Client: The target is a HAD domain-containing protein from Hydrogenophaga sp.

Target sequence: MSIDTTPAPELGPGQGLAPVVFLDFDGVTHPEVCTRDKLFTCLPLIEDVLRQHPRAEIVISSSWREHHPLSELRGFFAEDIAPRVVGCTPLAPEERARPGPAGVRHIECLTWLIVHRQDHPWIAIDDVPWLFNPGCPNLLLTHHRTGFTPANAAHLHSVLKRLSQ

Starting minibinder: MKKKYISIKDPKELAEILEKLRKGEYKDYDLVVEVEKDGRKLVMKIKKLRYGKYFVKDEDDGFVLYFYLYGRDLEELAEEILEAFEEEE

Predicted structure:
């Protein structure tokens, strides 16, 4: 629901539009299948990168958004990062999106972006490539068995540096 | 929604259930899968979410994992699921 989305802040002199990070959980903030003590154990690596890019905003794309309100999802983040979680992507109708789920998350991310942060540069962090259009340049792909790694962190840093003026 | 109870002995039997789920079987049921291993009994609820995603939930403490069946090696996935729930402290 878009009523929970934080309005875009005003641009300062010489600033481009702030990047949007669409963040998945399973296979990203933790391995897709893992013991309970491993949940969100990769999130600090993501947060360390985000601290270096303070204008970047976070939008939750995870299936967890189907069962948790935004206020609870923010609770998984560090105190200084939680306010930067500005919304969740909408749910695309499964029966309307195509036979099968291919590309659905890409649609959900673009729908959110067009409505709330039109023309903002963006990156999605996700472990499932077929949820996005083939060869999507805006996808930072993790591996579902490891979640987000230091190599992914270096990649995210590089992308956010490029997308932020 | 009606429940369907299935007892399994090992990851191979779980993989067979996951294969049937991927093919659309059990669509009218909430699955309750029971496994006994090393003298312990694990009870898991498996339910389909939107877009072909599933979750598996420990009945006793609510631990939940979310995963896709599409594109996964189901024997490998089944082993990982059982290990994840058996390693809870």
């Amino acid at each position: 629901m878009s009523i929970d989305t934080t309005p875009a802040p005003e641009l300062g002199p010489g600033q481009g539009l702030a990047p949007v990070v669409f963040l998945d959980f399973d296979g990203v903030t933790h391995p897709e299948v893992c013991t309970r003590d491993k949940l969100f154990t990769c999130l600090p690596l993501i947060e360390d990168v985000l601290r270096q890019h303070p204008r970047a905003e976070i939008v939750i794309s995870s299936s967890w958004r189907e069962h948790h309100p935004l206020s609870e999802l923010r609770g998984f983040f560090a105190e200084d990062i939680a306010p930067r979680v500005v919304g969740c992507t909408p749910l695309a109708p499964e029966e309307r999106a195509r036979p099968g789920p291919a590309g659905v998350r890409h649609i959900e991310c673009l729908t959110w972006l067009i409505v709330h942060r039109q023309d903002h540069p963006w990156i999605a962090i996700d472990d499932v490539p077929w949820l996005f259009n083939p060869g999507c340049p805006n996808l930072l792909l993790t591996h579902h068995r490891t979640g987000f790694t230091p190599a992914n962190a270096a990649h995210l840093h590089s992308v956010l540096k490029r997308l932020s003026q | 929604m009606k429940k369907k109870y299935i007892s399994i002995k090992d990851p191979k039997e779980l993989a067979e259930i996951l294969e049937k789920l991927r093919k659309g079987e059990y669509k009218d049921y909430d699955l309750v899968v029971e496994v006994e291993k090393d003298g312990r009994k694990l009870v898991m609820k498996i339910k389909k979410l939107r877009y072909g995603k599933y979750f598996v939930k420990d009945e006793d403490d609510g631990f939940v994992l979310y995963f896709y069946l599409y594109g996964r090696d189901l024997e490998e996935l089944a082993e990982e699921i059982l290990e994840a729930f058996e390693e809870e402290e």

Consultant: Every structure and binding effect discussed here is a computational prediction, not a measurement.

Client: Does G62S, in a binder loop, improve predicted binding?

Consultant: Yes, a predicted improvement. Glycine makes no lasting contact, whereas serine hydrogen-bonds to target R36 through both backbone and side chain, plausibly anchoring the loop. That arginine also trades its salt bridge with binder D61 for one with D58. G62S is carried forward.

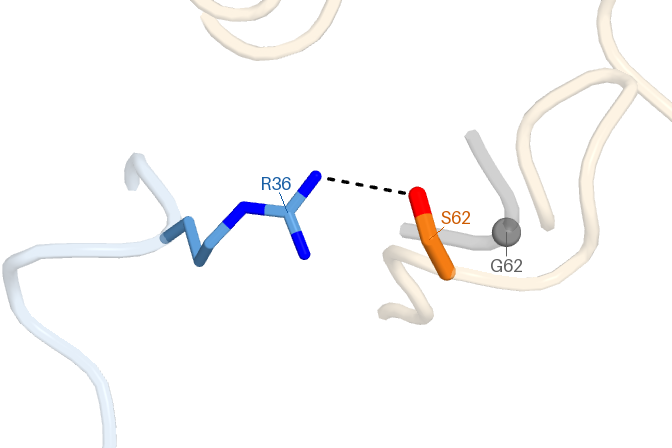
G62S beside target R36, with the old side chain gray, the new one orange and target residues blue. Here and below, any dashes link polar atoms that lie close in one sampled model; a bond that most other predictions lack is treated as absent in the text.

Client: Is the modelled interaction likely to be reinforced by the loop edit Y70E?

Consultant: No, likely left as is. Tyrosine rests against target W130 and glutamate only grazes it, so that ring contact seems dispensable. The edit is set aside.

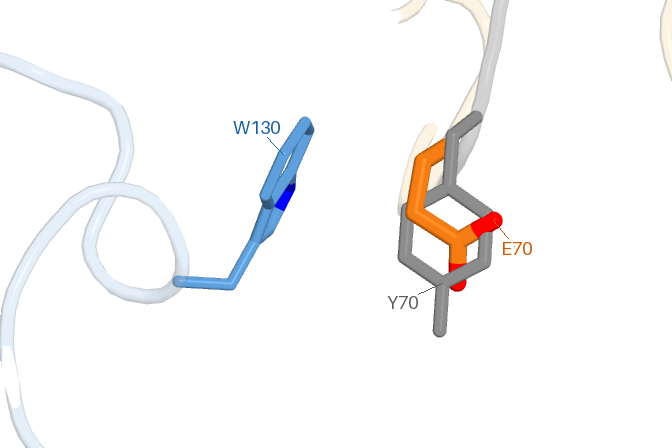
Y70E with target W130.

Client: True or false: V35R, in strand 2, would boost predicted affinity.

Consultant: False; predicted affinity goes down. Neither residue holds a contact with the target. Elsewhere, contacts shift and binder D58 loses its salt bridge to target R36, but the cause is unclear. Valine stays.

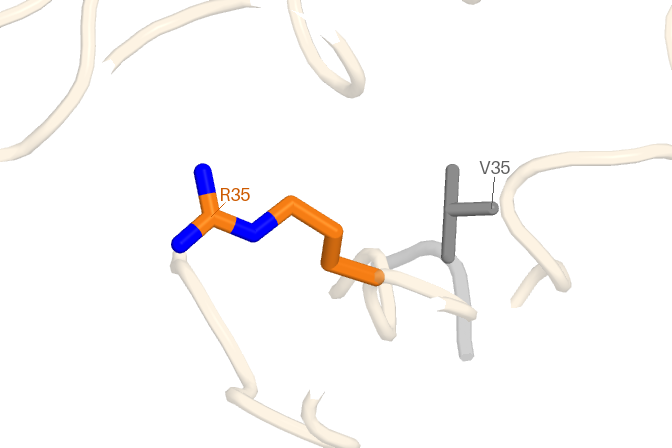
V35R, with the old binder laid onto the new pose and no target residue near enough to draw.

Client: If we make E80D in helix 2, do we lose predicted affinity?

Consultant: No, we are predicted to gain it. Both acids lie against target V33 and form a salt bridge with R145; perhaps the shorter one does so with less flexibility. Binder E88 gains contact with target T35, though the S62 side-chain bond and D58 bridge to target R36 go, as does binder R50's bond to target A92. E80D joins the best design so far.

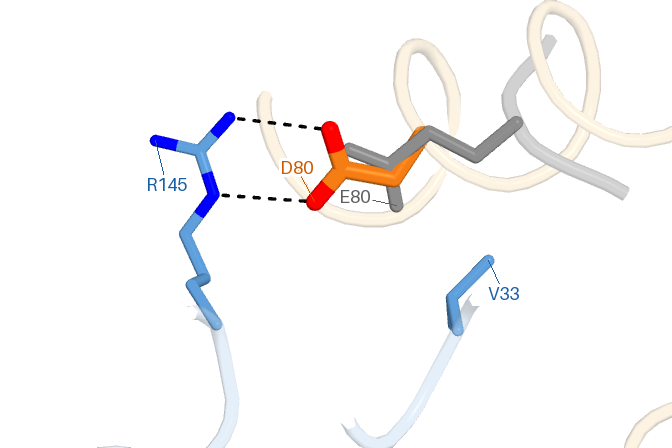
E80D with target V33 and R145.

Client: Is the loop edit Y51D bad news for predicted binding?

Consultant: Yes, modelled binding suffers. Tyrosine hydrogen-bonds to the backbone of target A92 and lies along E94 and A97. Aspartate gives these up, touches target P101 and brings negative charge near E108, probably causing repulsion. New contacts from binder R50 don't compensate, and tyrosine stays.

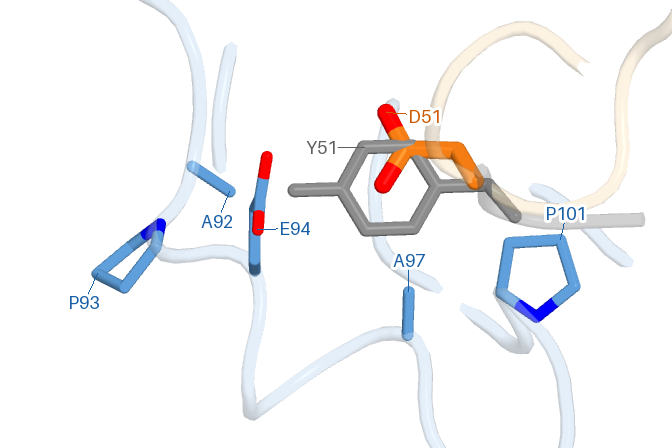
Y51D with target A92, P93, E94, A97 and P101.

Client: Characterise the predicted effect of S7K, in strand 1.

Consultant: Neutral: computed binding is essentially unaltered. Neither serine nor lysine engages the target, so the added charge has no evident partner there. It isn't adopted.

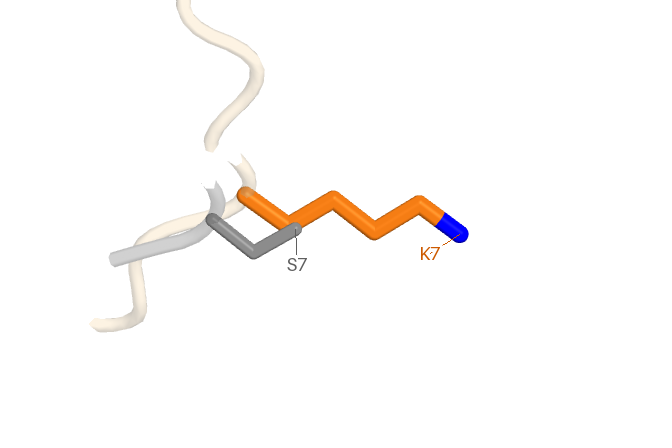
S7K, with no target residue near enough to draw.

Client: Does the Y66Q variant, in strand 5, represent a predicted improvement?

Consultant: Yes, computed binding improves. In the best design so far, tyrosine only brushes target D26 and E32. Glutamine hydrogen-bonds to target S63, suggesting that a flexible amide suits this polar spot better than a bulky ring. Binder E88 also settles against target R36. Y66Q is kept.

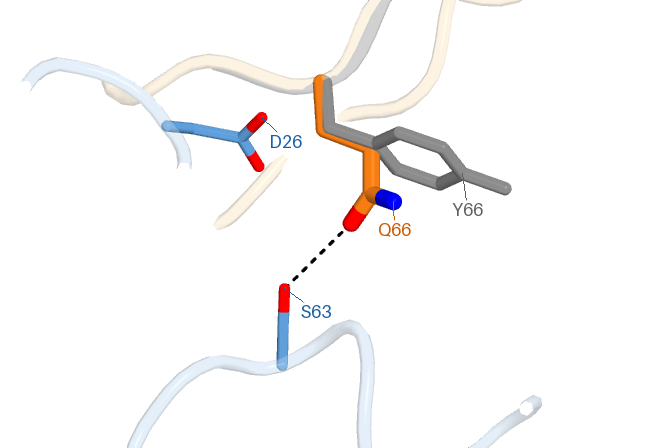
Y66Q with target D26 and S63.

Client: Is F55I, in strand 4, likely to reinforce the modelled interaction?

Consultant: No, it likely stays much the same. Phenylalanine just skims target H67 and isoleucine loses touch, so there seems little to lose. Phenylalanine remains.

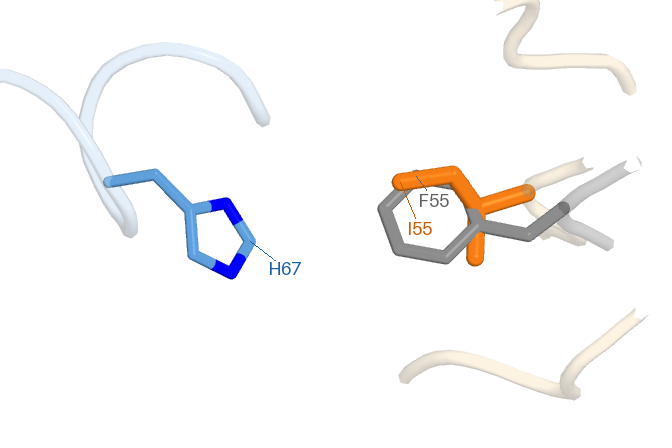
F55I with target H67.

Client: True or false: F67I, in strand 5, would raise computed affinity.

Consultant: True, computed affinity goes up. Both side chains sit against target E32, but new contacts appear elsewhere: binder K53 with target S63, binder F55 with target H67, and binder F63 with target C34. The smaller, branched residue may let the surfaces fit more closely. F67I is carried forward.

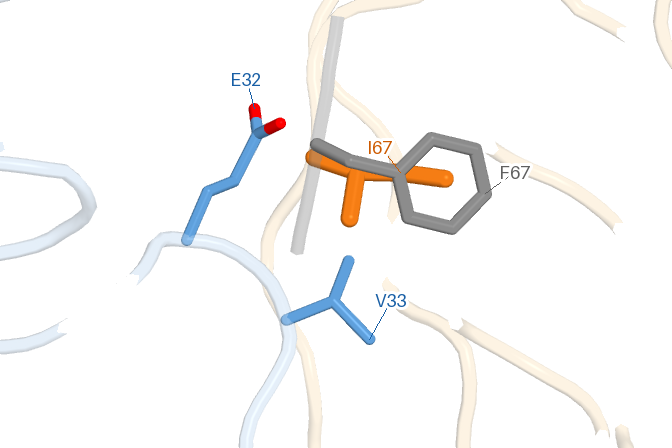
F67I with target E32 and V33.

Client: If we make L65S, also in strand 5, does predicted affinity drop?

Consultant: Yes, predicted affinity falls sharply. Leucine covers target V33; serine abandons it for a hydrogen bond to the backbone of E32. That bond probably cannot repay the lost hydrophobic contact. Binder E88's salt bridge to target R36 also breaks. Leucine stays.

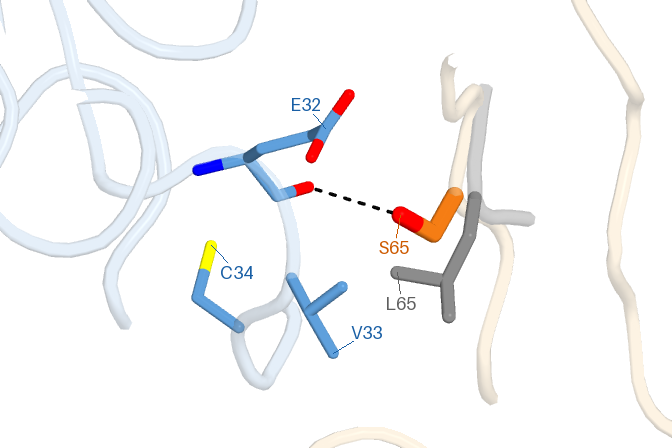
L65S with target E32, V33 and C34.

Client: Is R72H, in a loop, bad news for modelled binding?

Consultant: No, the prediction is neutral. Arginine forms salt bridges with target E32 and D127 and leans on H144. Histidine keeps the H144 contact and hydrogen-bonds to E32, which apparently suffices. The best design so far keeps arginine.

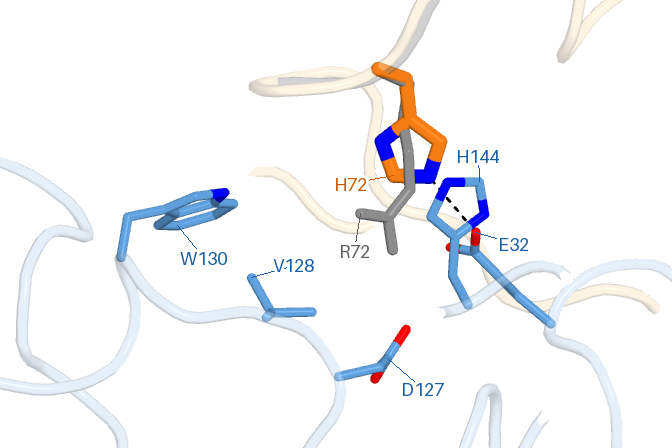
R72H with target E32, D127, V128, W130 and H144.

Client: How would you characterise the predicted effect of G71E, next door?

Consultant: Neutral: modelled binding hardly moves. Glutamate reaches target W130, which glycine doesn't, but a charged side chain against that ring seems to add little. Glycine remains.

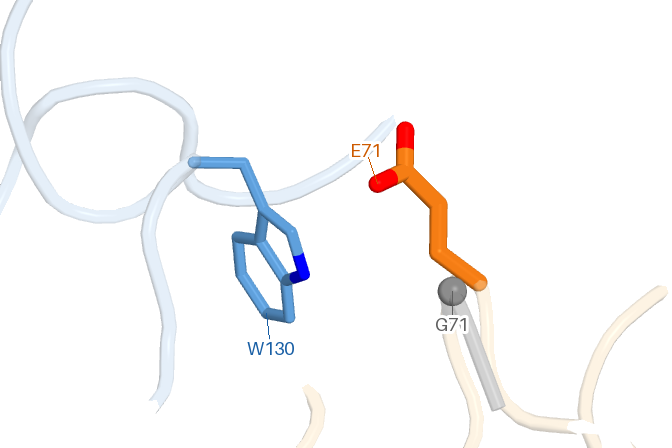
G71E with target W130.

Client: Does E87S, in helix 2, improve computed binding?

Consultant: No; it is predicted to be neither better nor worse. Glutamate lies against target T35 and the shorter serine scarcely reaches it, suggesting a minor contact. The edit is left out.

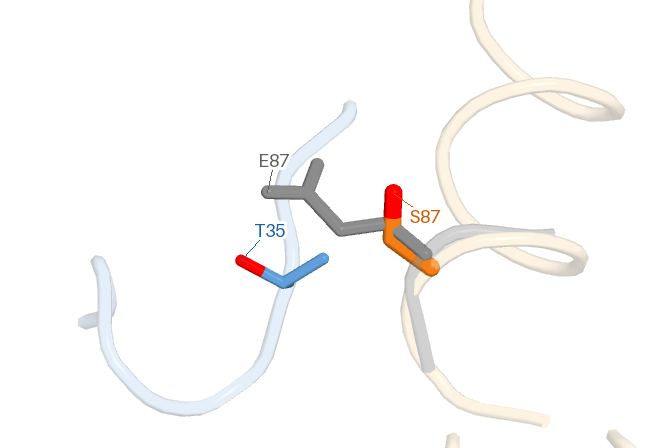
E87S with target T35.

Client: Is the predicted interaction likely to be reinforced by L65I, back in strand 5?

Consultant: No, likely left as is. Isoleucine covers target V33 as leucine does. Taken with the serine round, this suggests the position needs hydrophobic bulk more than an exact shape. Leucine is retained.

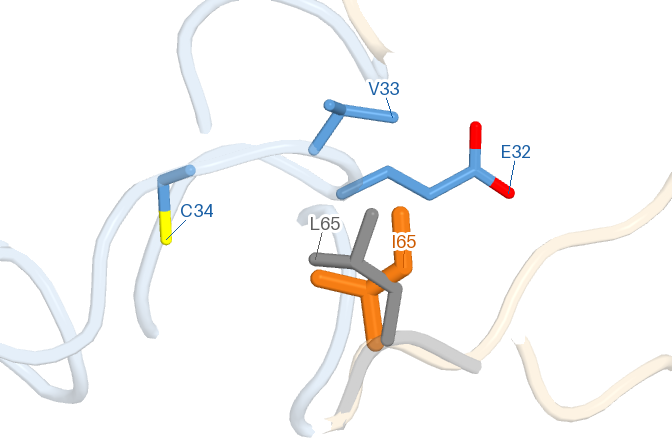
L65I with target E32, V33 and C34.

Client: True or false: the loop edit Y68Q would boost modelled affinity.

Consultant: False; modelled affinity stays level. Glutamine preserves the bond from its own backbone to target E32 and the contacts with V128 and W130, losing L131. Binder K53 also rests less on target S63. The ring appears optional, but tyrosine stays.

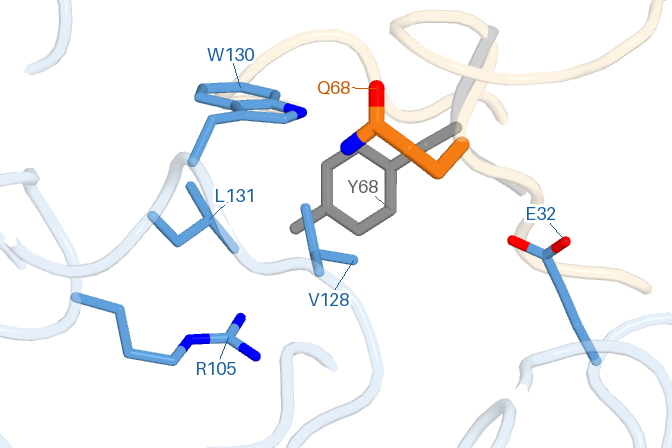
Y68Q with target E32, R105, V128, W130 and L131.

Client: If we make Y70E again, now on the updated design, do we lose predicted affinity?

Consultant: No, predicted affinity is kept. This time glutamate lies against target W130, as tyrosine does, and adds a hydrogen bond to it through the binder's backbone. This loop position looks tolerant in both settings, and it stays tyrosine.

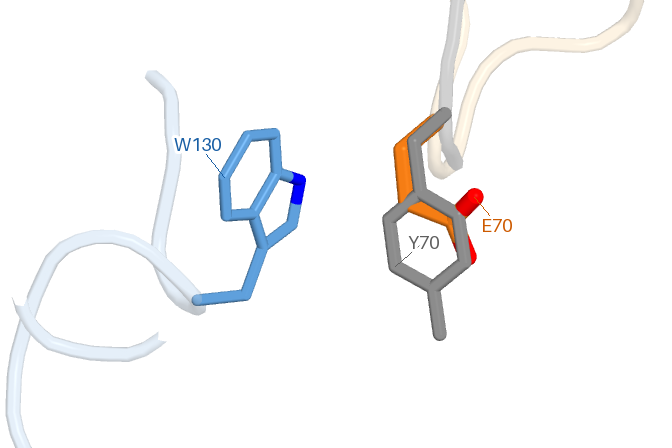
Y70E on the updated design, with target W130.

Client: Is A84Y, in helix 2, bad news for computed binding?

Consultant: Yes, predicted binding suffers badly. Alanine lightly touches target V33, C34 and T35. Tyrosine presses on C34 and T35, while binder F63 loses both and binder E88 loses its bond to the backbone of target R36. The ring probably crowds out its neighbours. Alanine stays.

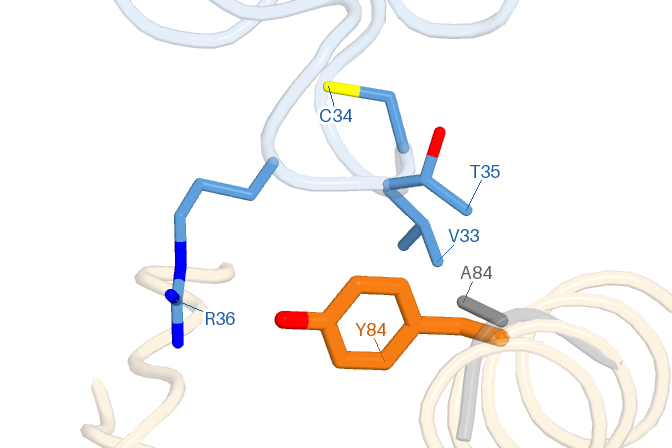
A84Y with target V33, C34, T35 and R36.

Client: Characterise the predicted effect of the loop edit F63Y.

Consultant: Neutral: predicted binding is about the same. Either ring lies across target C34, T35 and R36. Tyrosine adds a hydrogen bond to the C34 backbone, and binder R50 meets target L91, without evident benefit. Perhaps the new bond merely replaces one with water. Phenylalanine is retained.

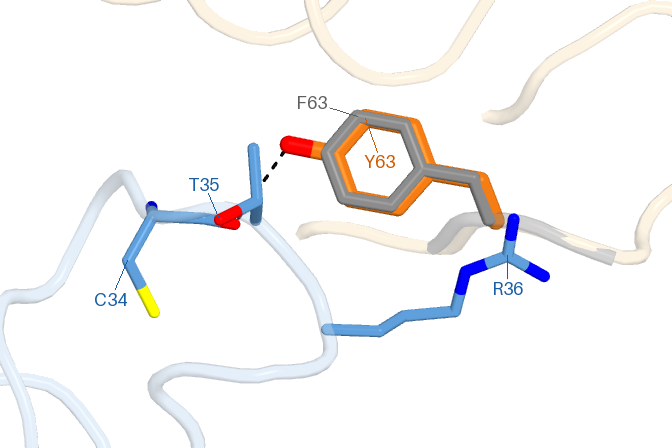
F63Y with target C34, T35 and R36.

Client: Which design comes out best overall?

Consultant: The one combining G62S, E80D, Y66Q and F67I. Its predicted binding is far better than the start's, and its interface is modelled with confidence.

Final sequence: MKKKYISIKDPKELAEILEKLRKGEYKDYDLVVEVEKDGRKLVMKIKKLRYGKYFVKDEDDSFVLQIYLYGRDLEELAEDILEAFEEEE

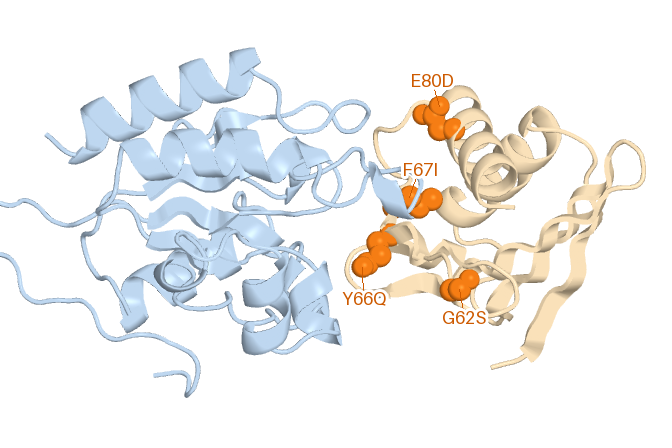
The whole final complex, with the target pale blue, the binder pale orange and side chains that differ from the start as orange spheres.

Client: What does this target want from a binder?

Consultant: The predictions favor a close fit along target E32 to R36. On the binder, that means leucine or isoleucine at 65 over target V33, isoleucine rather than phenylalanine at 67, an aromatic ring at 63, and a small residue at 84 to leave that ring room.

Around this, they favor serine at binder 62 for target R36, glutamine at 66 for target S63, aspartate at 80 for target R145, and tyrosine at 51 for the target surface near A92. Binder K53 and E88 form modelled salt bridges to target D26 and R36 respectively, though neither is edited here. Binder positions 68, 70, 71, 72 and 87 tolerate the replacements tried.

They disfavor a small polar residue at binder 65, a bulky ring at 84, an acid at 51 near target E108 and, for unclear reasons, arginine at binder 35.